# Side-chain replacements in a minibinder against NifB

A methionine on a strand of the FeMo cofactor biosynthesis protein NifB offers a binder both a backbone to pair with and a flexible, nonpolar side chain to gather aromatic rings around. The 76-residue minibinder examined here starts out using both.

NifB target sequence: MSFKVAIASSDGENVNQHFGKADHFLIFEIDDGNYKFLESRSIVPSCGGEETIDHTREQTMKLISDVKAVLVSNIGPQPIETLIANNIVPYMTSMNIDDALKELISLKKFKD

Starting binder sequence: NPNPFRNYFKAMEMFEDMIEDLKKLDDEELDELDALDEGYEFDDDTIYENEEEYLRMLRYVARRIVRRMRRERRQQ

A model of the two together, with the target as the first chain:
Amino acid sequence: MSFKVAIASSDGENVNQHFGKADHFLIFEIDDGNYKFLESRSIVPSCGGEETIDHTREQTMKLISDVKAVLVSNIGPQPIETLIANNIVPYMTSMNIDDALKELISLKKFKD
Amino acid sequence: NPNPFRNYFKAMEMFEDMIEDLKKLDDEELDELDALDEGYEFDDDTIYENEEEYLRMLRYVARRIVRRMRRERRQQ
């Protein structure tokens, strides 16, 4: 079984970005207990700092619509509700990416 | 604090069970649970630094999801 995971990371080593403040996500593919990096996806900047929280969330949801999980360092209630409604499971963690992906792969939900 | 990485994966595994359990309660029982969280603020900018606070927020979200499902069924 193969699925994608989005990770909010600014340094490429740790899960270290709040869901609402991330300006890009690292996309990994999980296949048969292994993972590989696919690409980085970026939020398209708007002019002059006019970006609202709601606009950024809408862009983010479109950007990661194909993932099954998203790993972030923090996340609030409304984004969680939105992600769950779109069949994306948010996980809050501050682990490095390798450890976080290994933990995700070990969950019952993703072993089947 | 040099290194407690907070790992909340277990909390999210519990979240699906919370939703299923809450579906068994009627609206009055859900209102009673809301009253137990009176005084806690759950906003999108909060930094959750321990599992207990995170779980409380997740229970709040689960109740919101269950209420939305009920509202949508009544409109059908």

That methionine, NifB M92, meets binder residues Y8, Y48 and Y54. The binder's first helix lies against NifB Y91 and L107, its third helix crosses NifB P77, E81 and I84, and a loop reaches toward NifB H18 and R57.

Every complex described is a computed model, and every binding outcome a prediction rather than a measurement. Each candidate is made from and compared with the working design, the best so far, which is initially the starting binder.

## D44W and R64K

Binder loop residue D44 forms a salt bridge with NifB R57, hydrogen-bonds to NifB H18 and Q78, and touches P79. R64, in the binder's third helix, pairs with NifB E81. The candidate comes out about level in silico and is not kept. W44 trades the polar contacts for NifB P77, while K64 preserves its salt bridge. Contact between the indole and proline rings may offset the loss.

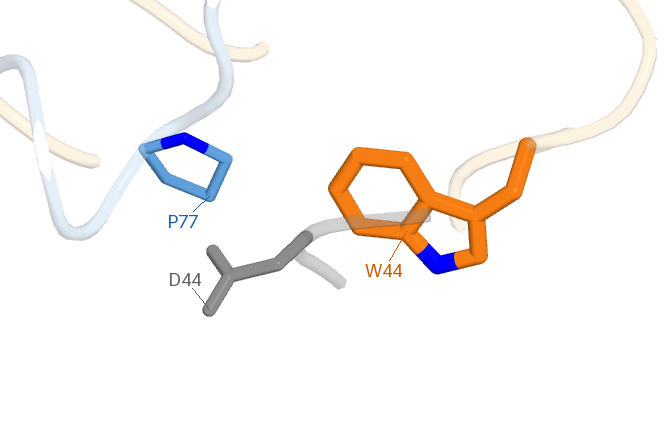
D44W beside NifB P77, with the old binder laid onto the new pose, the old side chain gray, the new one orange and the target blue. In every panel, a dashed line is a polar contact in that particular model; the text goes by what most predictions agree on, which may be fewer bonds.

## F5Y and I65L

F5, in the binder's opening loop, rests on NifB S94, and I65, in the third helix, on NifB I84. The calculation shows no real preference, so the working design stands. Y5 additionally reaches NifB T93, and L65 NifB E81, but these conservative replacements apparently add little useful contact.

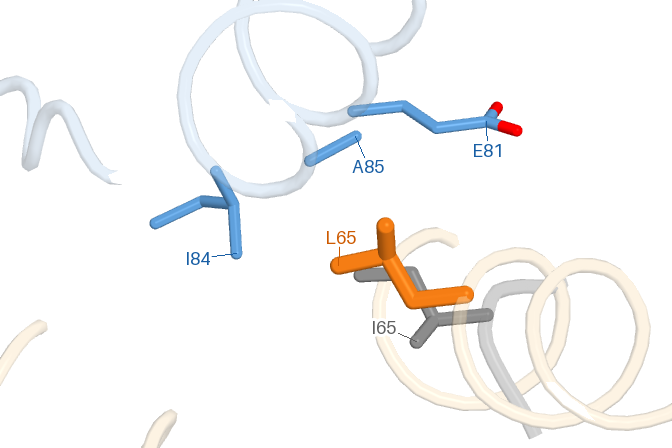
I65L with NifB E81, I84 and A85.

## F15L and D44P

F15, in the binder's first helix, leans on NifB I84, while D44 holds the salt bridge to NifB R57. Together the replacements are expected to hurt, and they are dropped. L15 still meets I84. P44 touches NifB P79 and gains a backbone hydrogen bond with NifB G76, but has no charge to offer R57. That loss may be responsible, although the smaller side chain at binder position 15 could contribute.

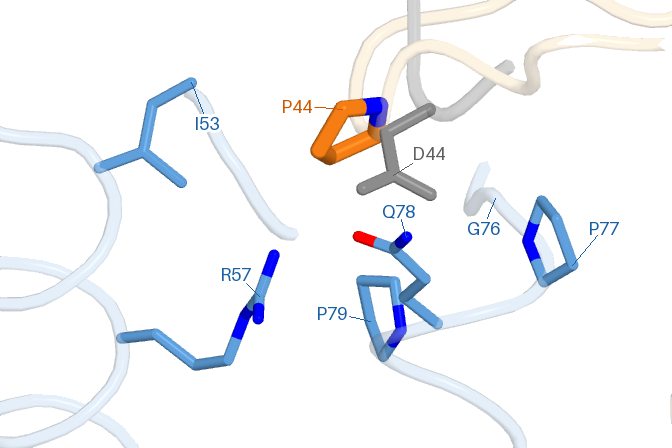
D44P near NifB R57, G76 and P79.

## V61A

V61, in the binder's third helix, sits against NifB P77 and E81. Trimming it leaves predicted binding about the same, and valine stays. A61 retains only P77, while binder F15 and F42 pick up NifB I80 and P77 respectively. Such small adjustments may compensate for the missing bulk.

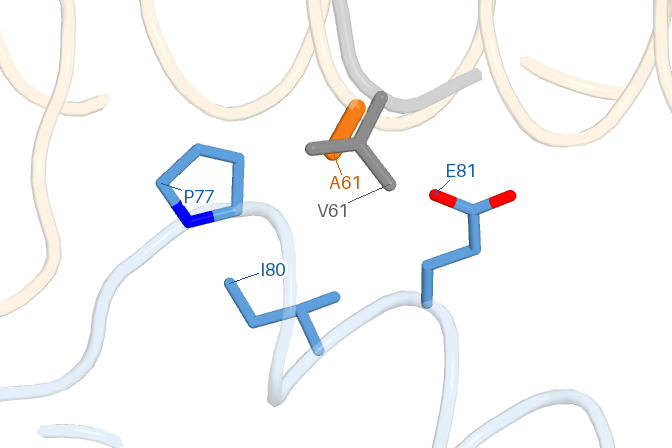
V61A facing NifB P77, I80 and E81.

## F9H and F15Y

F9, in the binder's first helix, occupies a largely nonpolar pocket lined by NifB L71, Y91, T93, E103, L104 and L107. Binder F15 touches NifB I84. The calculation strongly disfavors this candidate, which is discarded. H9 keeps only L107, and binder M12 loses NifB Y91, whereas Y15 still meets I84. A polar imidazole withdrawing from the pocket is the likelier cause, though neither replacement is tested alone.

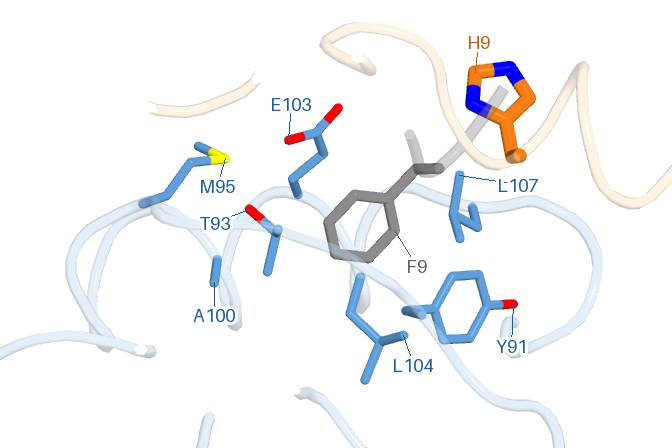
F9H among NifB Y91, T93, E103, L104 and L107.

## I47M and Y54F

Binder loop residue I47 touches NifB N74, and Y54, in the third helix, lies against NifB M92. The pair is neutral in silico and is not adopted. M47 only grazes N74, while F54 maintains the methionine contact, suggesting that the ring serves there without its hydroxyl.

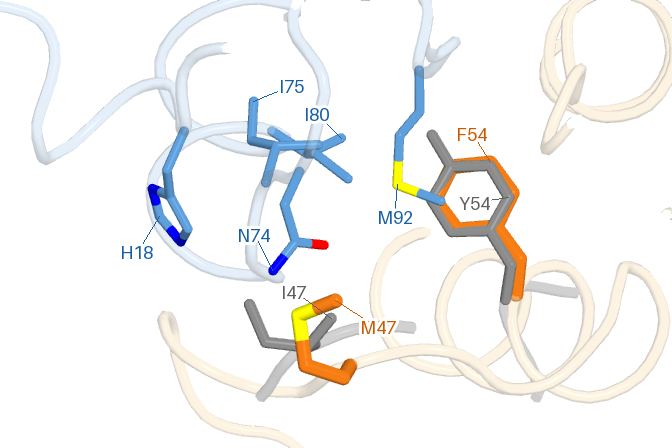
Y54F and I47M with NifB N74, I75 and M92.

## F5K and D43T

Binder F5 lays its ring against NifB S94, and loop residue D43 brushes NifB G76 and P77. This candidate outperforms the working design in silico and takes its place, carrying both replacements forward.

K5 hydrogen-bonds to NifB N14 and the backbone of S94, while T43 remains marginal. The backbones of binder R6 and T46 also gain hydrogen bonds to NifB T93 and N74 respectively. A flexible amine plausibly suits this polar edge better than a phenyl ring, but threonine may help by reshaping its loop, so the credit cannot be assigned.

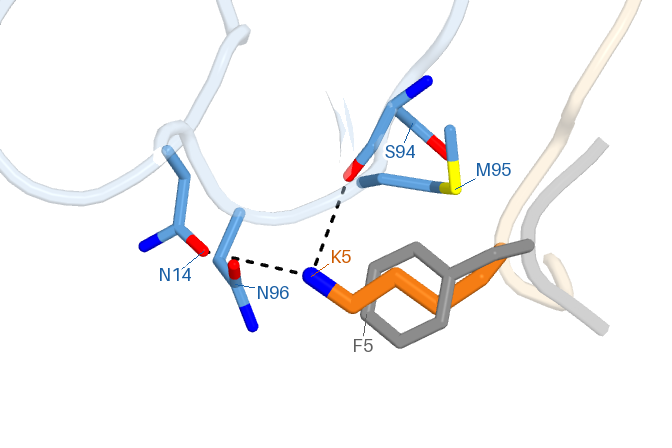
F5K beside NifB N14, S94, M95 and N96.

## R68K

R68, in the binder's third helix, forms a salt bridge with NifB E81. Lysine is expected neither to help nor to hurt, and arginine remains. K68 scarcely reaches the glutamate, which may matter little because binder R64 also pairs with it.

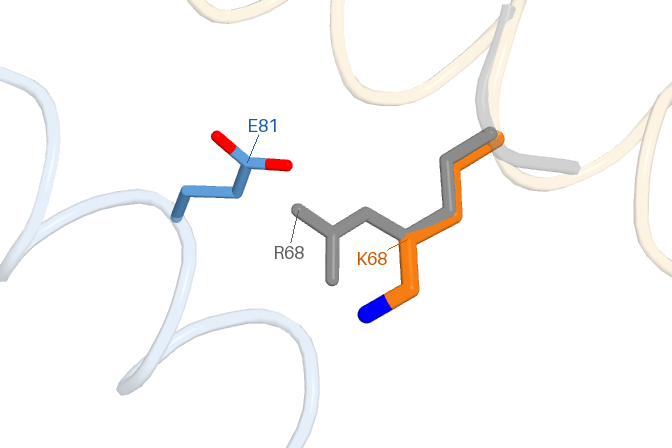
R68K opposite NifB E81.

## E13R and D44S

E13, in the binder's first helix, touches NifB L107, while D44 engages NifB H18, R57 and P79. The candidate underperforms in silico and is set aside. R13 finds no lasting partner, and S44 keeps only the backbone hydrogen bond to H18. Serine gives up the salt bridge without offering a broad surface as tryptophan does, and arginine may be unwelcome near NifB K108 and K109. Either could explain the decline.

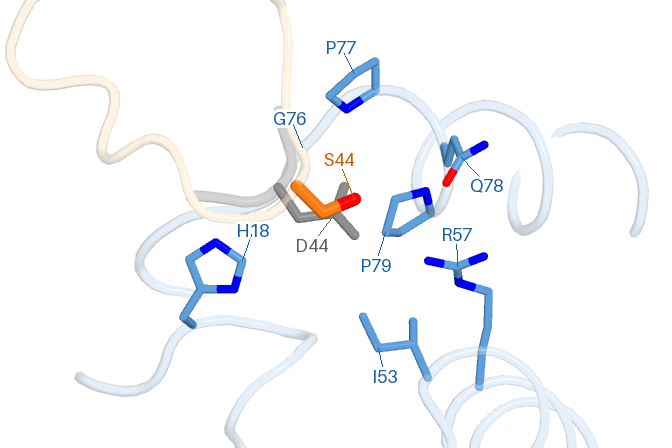
D44S near NifB H18, R57 and P79.

## F9I

In the working design, binder F9 contacts NifB L71, Y91, T93, M95, A100, E103, L104 and L107. Isoleucine is favored by the calculation, and this candidate becomes the working design.

I9 retains NifB Y91, T93, A100, E103 and L107, and neighboring binder N7 gains hydrogen bonds to T93 and E103. Some bonds elsewhere disappear, including that between binder K5 and NifB N14. A smaller side chain that is still hydrophobic may satisfy the pocket while letting the preceding loop settle against its rim.

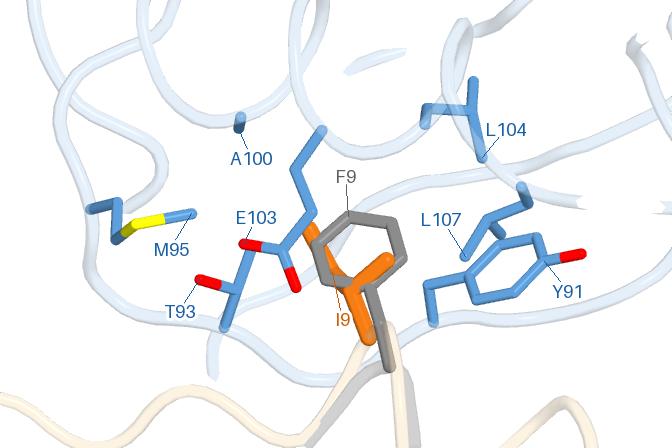
F9I among NifB Y91, T93, A100, E103 and L107.

## Y8M and E13K

Binder loop residue Y8 rests on NifB M92 and pairs with its backbone. Binder E13 touches NifB L107 and hydrogen-bonds to the backbone of K108. The calculation disfavors the combination, so neither is retained. M8 preserves both kinds of contact with M92, but K13 loses hold of the target, and binder D45 loses its salt bridge with NifB K21. Charge reversal near the target's lysines is again a plausible cause, though removing the aromatic ring may also cost something.

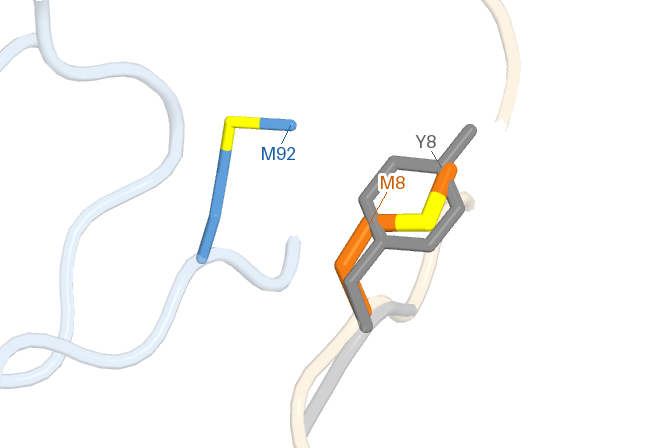
Y8M against NifB M92.

## K10R and N50S

K10, in the binder's first helix, only skims NifB E103 and L107, and loop residue N50 has no persistent target contact. Predicted binding hardly moves, and the working design is unchanged. R10 forms a salt bridge with E103 and a hydrogen bond to NifB S106, while S50 stays unengaged. The new polar bonds may only repay the cost of displacing water.

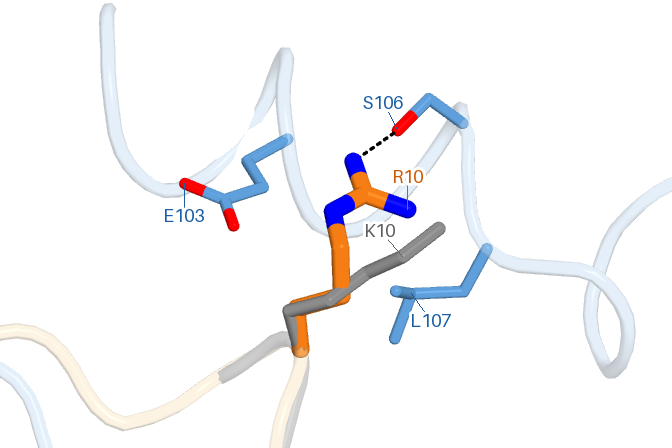
K10R with NifB E103, S106 and L107.

## L58I and Y60W

In the binder's third helix, L58 makes faint contact with NifB I80, and Y60 covers NifB P77. The candidate performs on a par with the working design in silico and is passed over. I58 has no stable contact, and W60 still covers the proline, so the larger ring seems to find nothing more to use.

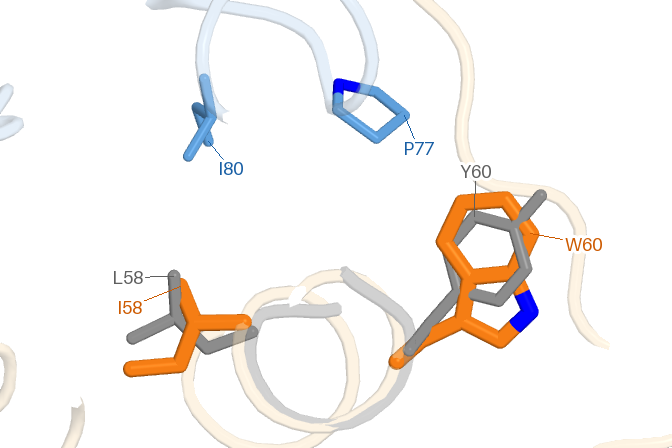
Y60W and L58I near NifB P77 and I80.

## I9M and Y60I

Binder I9 sits in the pocket between NifB Y91 and L107, and Y60 lies on NifB P77. The calculation finds little difference, leaving both original residues in place. M9 extends to NifB L71 and L104 but releases L107. I60 loses the proline, and binder R64 its salt bridge. The pocket appears to accept another aliphatic side chain, although opposing effects of the two replacements could be cancelling.

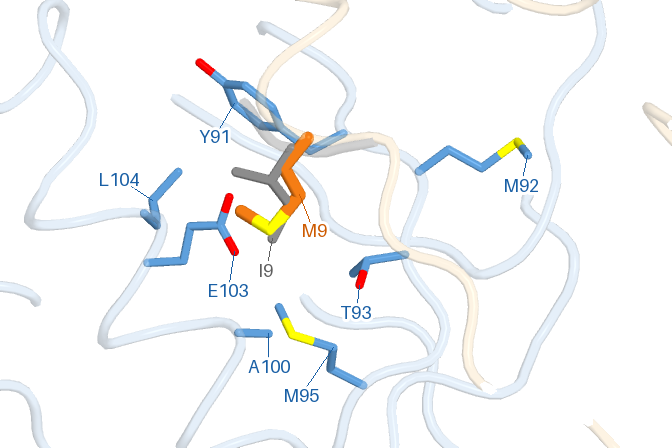
I9M among NifB Y91, T93, A100, E103 and L104.

## M12K and E13L

M12, in the binder's first helix, spans the NifB strand residues V89, P90 and Y91, while adjacent E13 meets NifB L107 and K108. This candidate underperforms by a wide margin in silico and is rejected. K12 holds only Y91, and L13 keeps L107 without the hydrogen bond to K108. Placing a charge on the nonpolar strand surface is probably costly, and losing the glutamate may compound it.

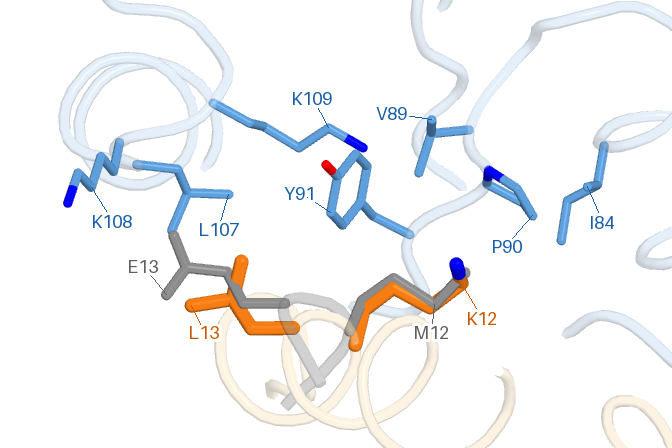
M12K and E13L with NifB V89, P90, Y91, L107 and K108.

## K10R

Binder K10, at the fringe of NifB E103 and L107, is now replaced alone. The predicted outcome is essentially a tie, and lysine stays. R10 again bonds to NifB E103 and S106, and also lies against L107. With no accompanying replacement to mask a benefit, this shows that added contacts need not improve predicted affinity.

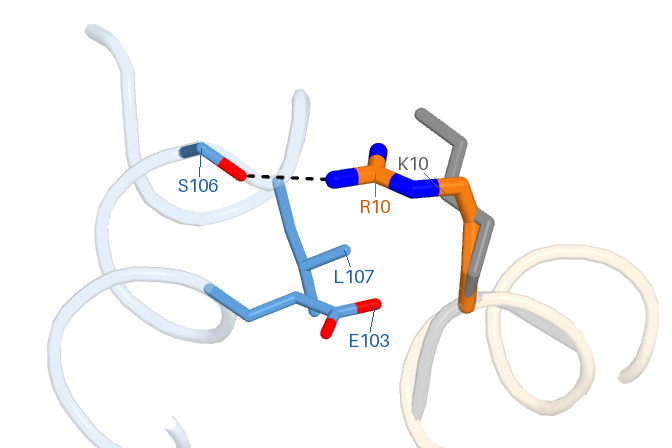
K10R beside NifB E103, S106 and L107.

## E16M and D44K

E16, in the binder's first helix, forms a salt bridge with NifB K109, as loop residue D44 does with NifB R57. Replacing both is expected to hurt, and the acids are kept. M16 has only glancing contact with NifB I84 and K109. K44 retains the backbone bond to NifB H18 and touches NifB I53. Both salt bridges are gone and a positive charge now lies near R57, which suggests an electrostatic penalty.

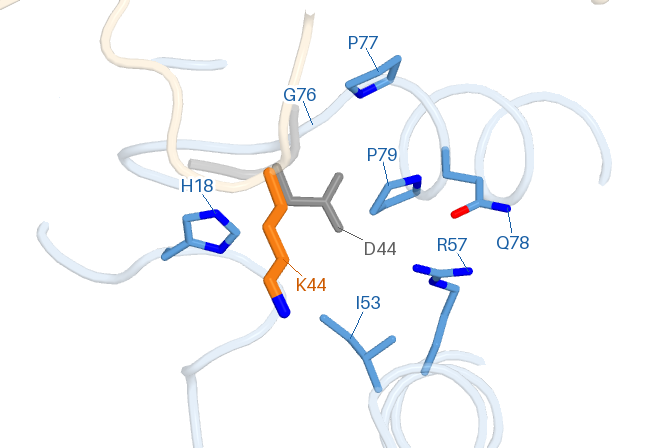
D44K near NifB H18, I53 and R57.

## N7H and K10M

Binder loop residue N7 hydrogen-bonds to NifB T93 and E103 and rests on M95, whereas K10 just reaches NifB E103 and L107. The pair is heavily disfavored by the calculation and goes no further. H7 loses those hydrogen bonds, binder K5 loses its bond to NifB S94, and M10 settles on L107. Histidine probably cannot reproduce the geometry of the compact amide, although removing a positive charge near E103 may contribute.

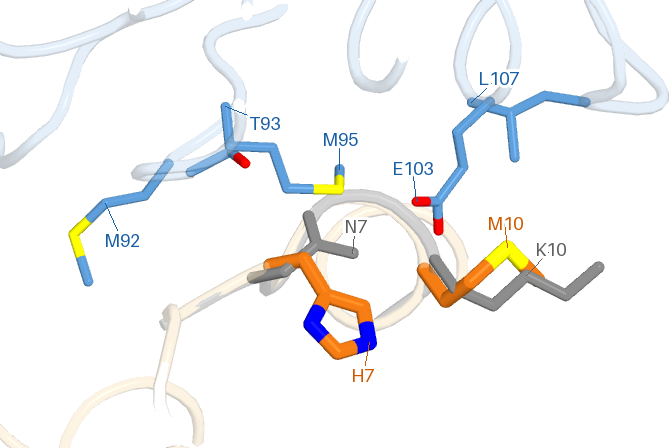
N7H and K10M with NifB T93, M95, E103 and L107.

## Y48K

Binder loop residue Y48 lies against NifB M92. Lysine makes no appreciable difference in silico and is not taken up. K48 still touches the methionine and hydrogen-bonds to NifB N74 and the backbone of I75. Its aliphatic stem and polar tip may together substitute for the ring.

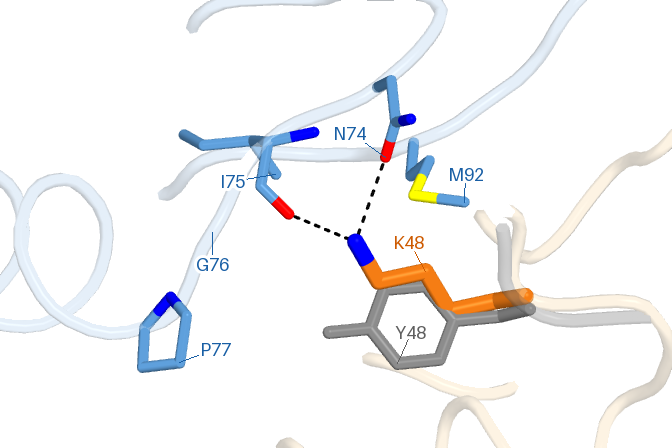
Y48K among NifB N74, I75 and M92.

## The design carrying F5K, F9I and D43T

The best design overall combines F5K, F9I and D43T. It far outperforms the starting binder in silico, and its interface is modeled with confidence.

Final binder sequence: NPNPKRNYIKAMEMFEDMIEDLKKLDDEELDELDALDEGYEFTDDTIYENEEEYLRMLRYVARRIVRRMRRERRQQ

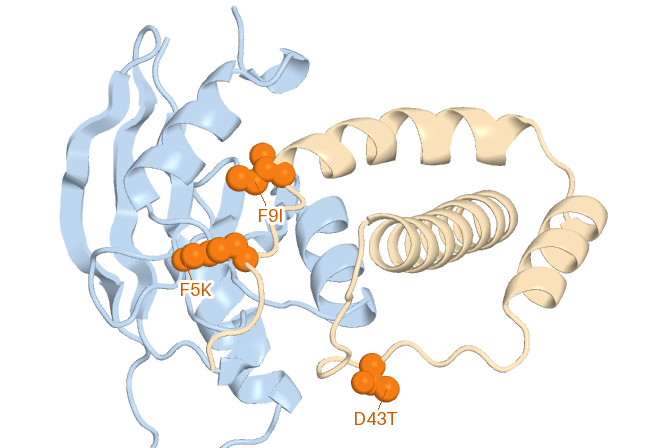
The whole final complex, with NifB pale blue, the binder pale orange and the side chains changed by F5K, F9I and D43T as orange spheres.

## What the predictions favor against NifB

The predictions favor a hydrophobic core on the binder's first helix. Position 9 needs a nonpolar side chain for the pocket beside NifB Y91: isoleucine is preferred to phenylalanine, and methionine appears tolerated. Binder M12 covers NifB V89 to Y91. Alongside this core, the favored arrangement has N7 bonding to NifB T93 and E103, the backbone of Y8 pairing with NifB M92, and lysine at position 5, whose benefit is seen only together with T43.

Acidic residues at binder positions 13, 16 and 44 suit the target's basic patches around K109 and R57. Candidates that remove them underperform, except the one with tryptophan at 44, which finds NifB P77 instead. The tested positions in the binder's third helix, along with 47 and 48, are more forgiving but yield no predicted gain.

Chiefly to be avoided are polar or charged side chains at binder positions 9 and 12 and disruption of the N7 hydrogen bonds, followed by positive charge at 13 or 44. Each of these cautions is inferred from paired replacements.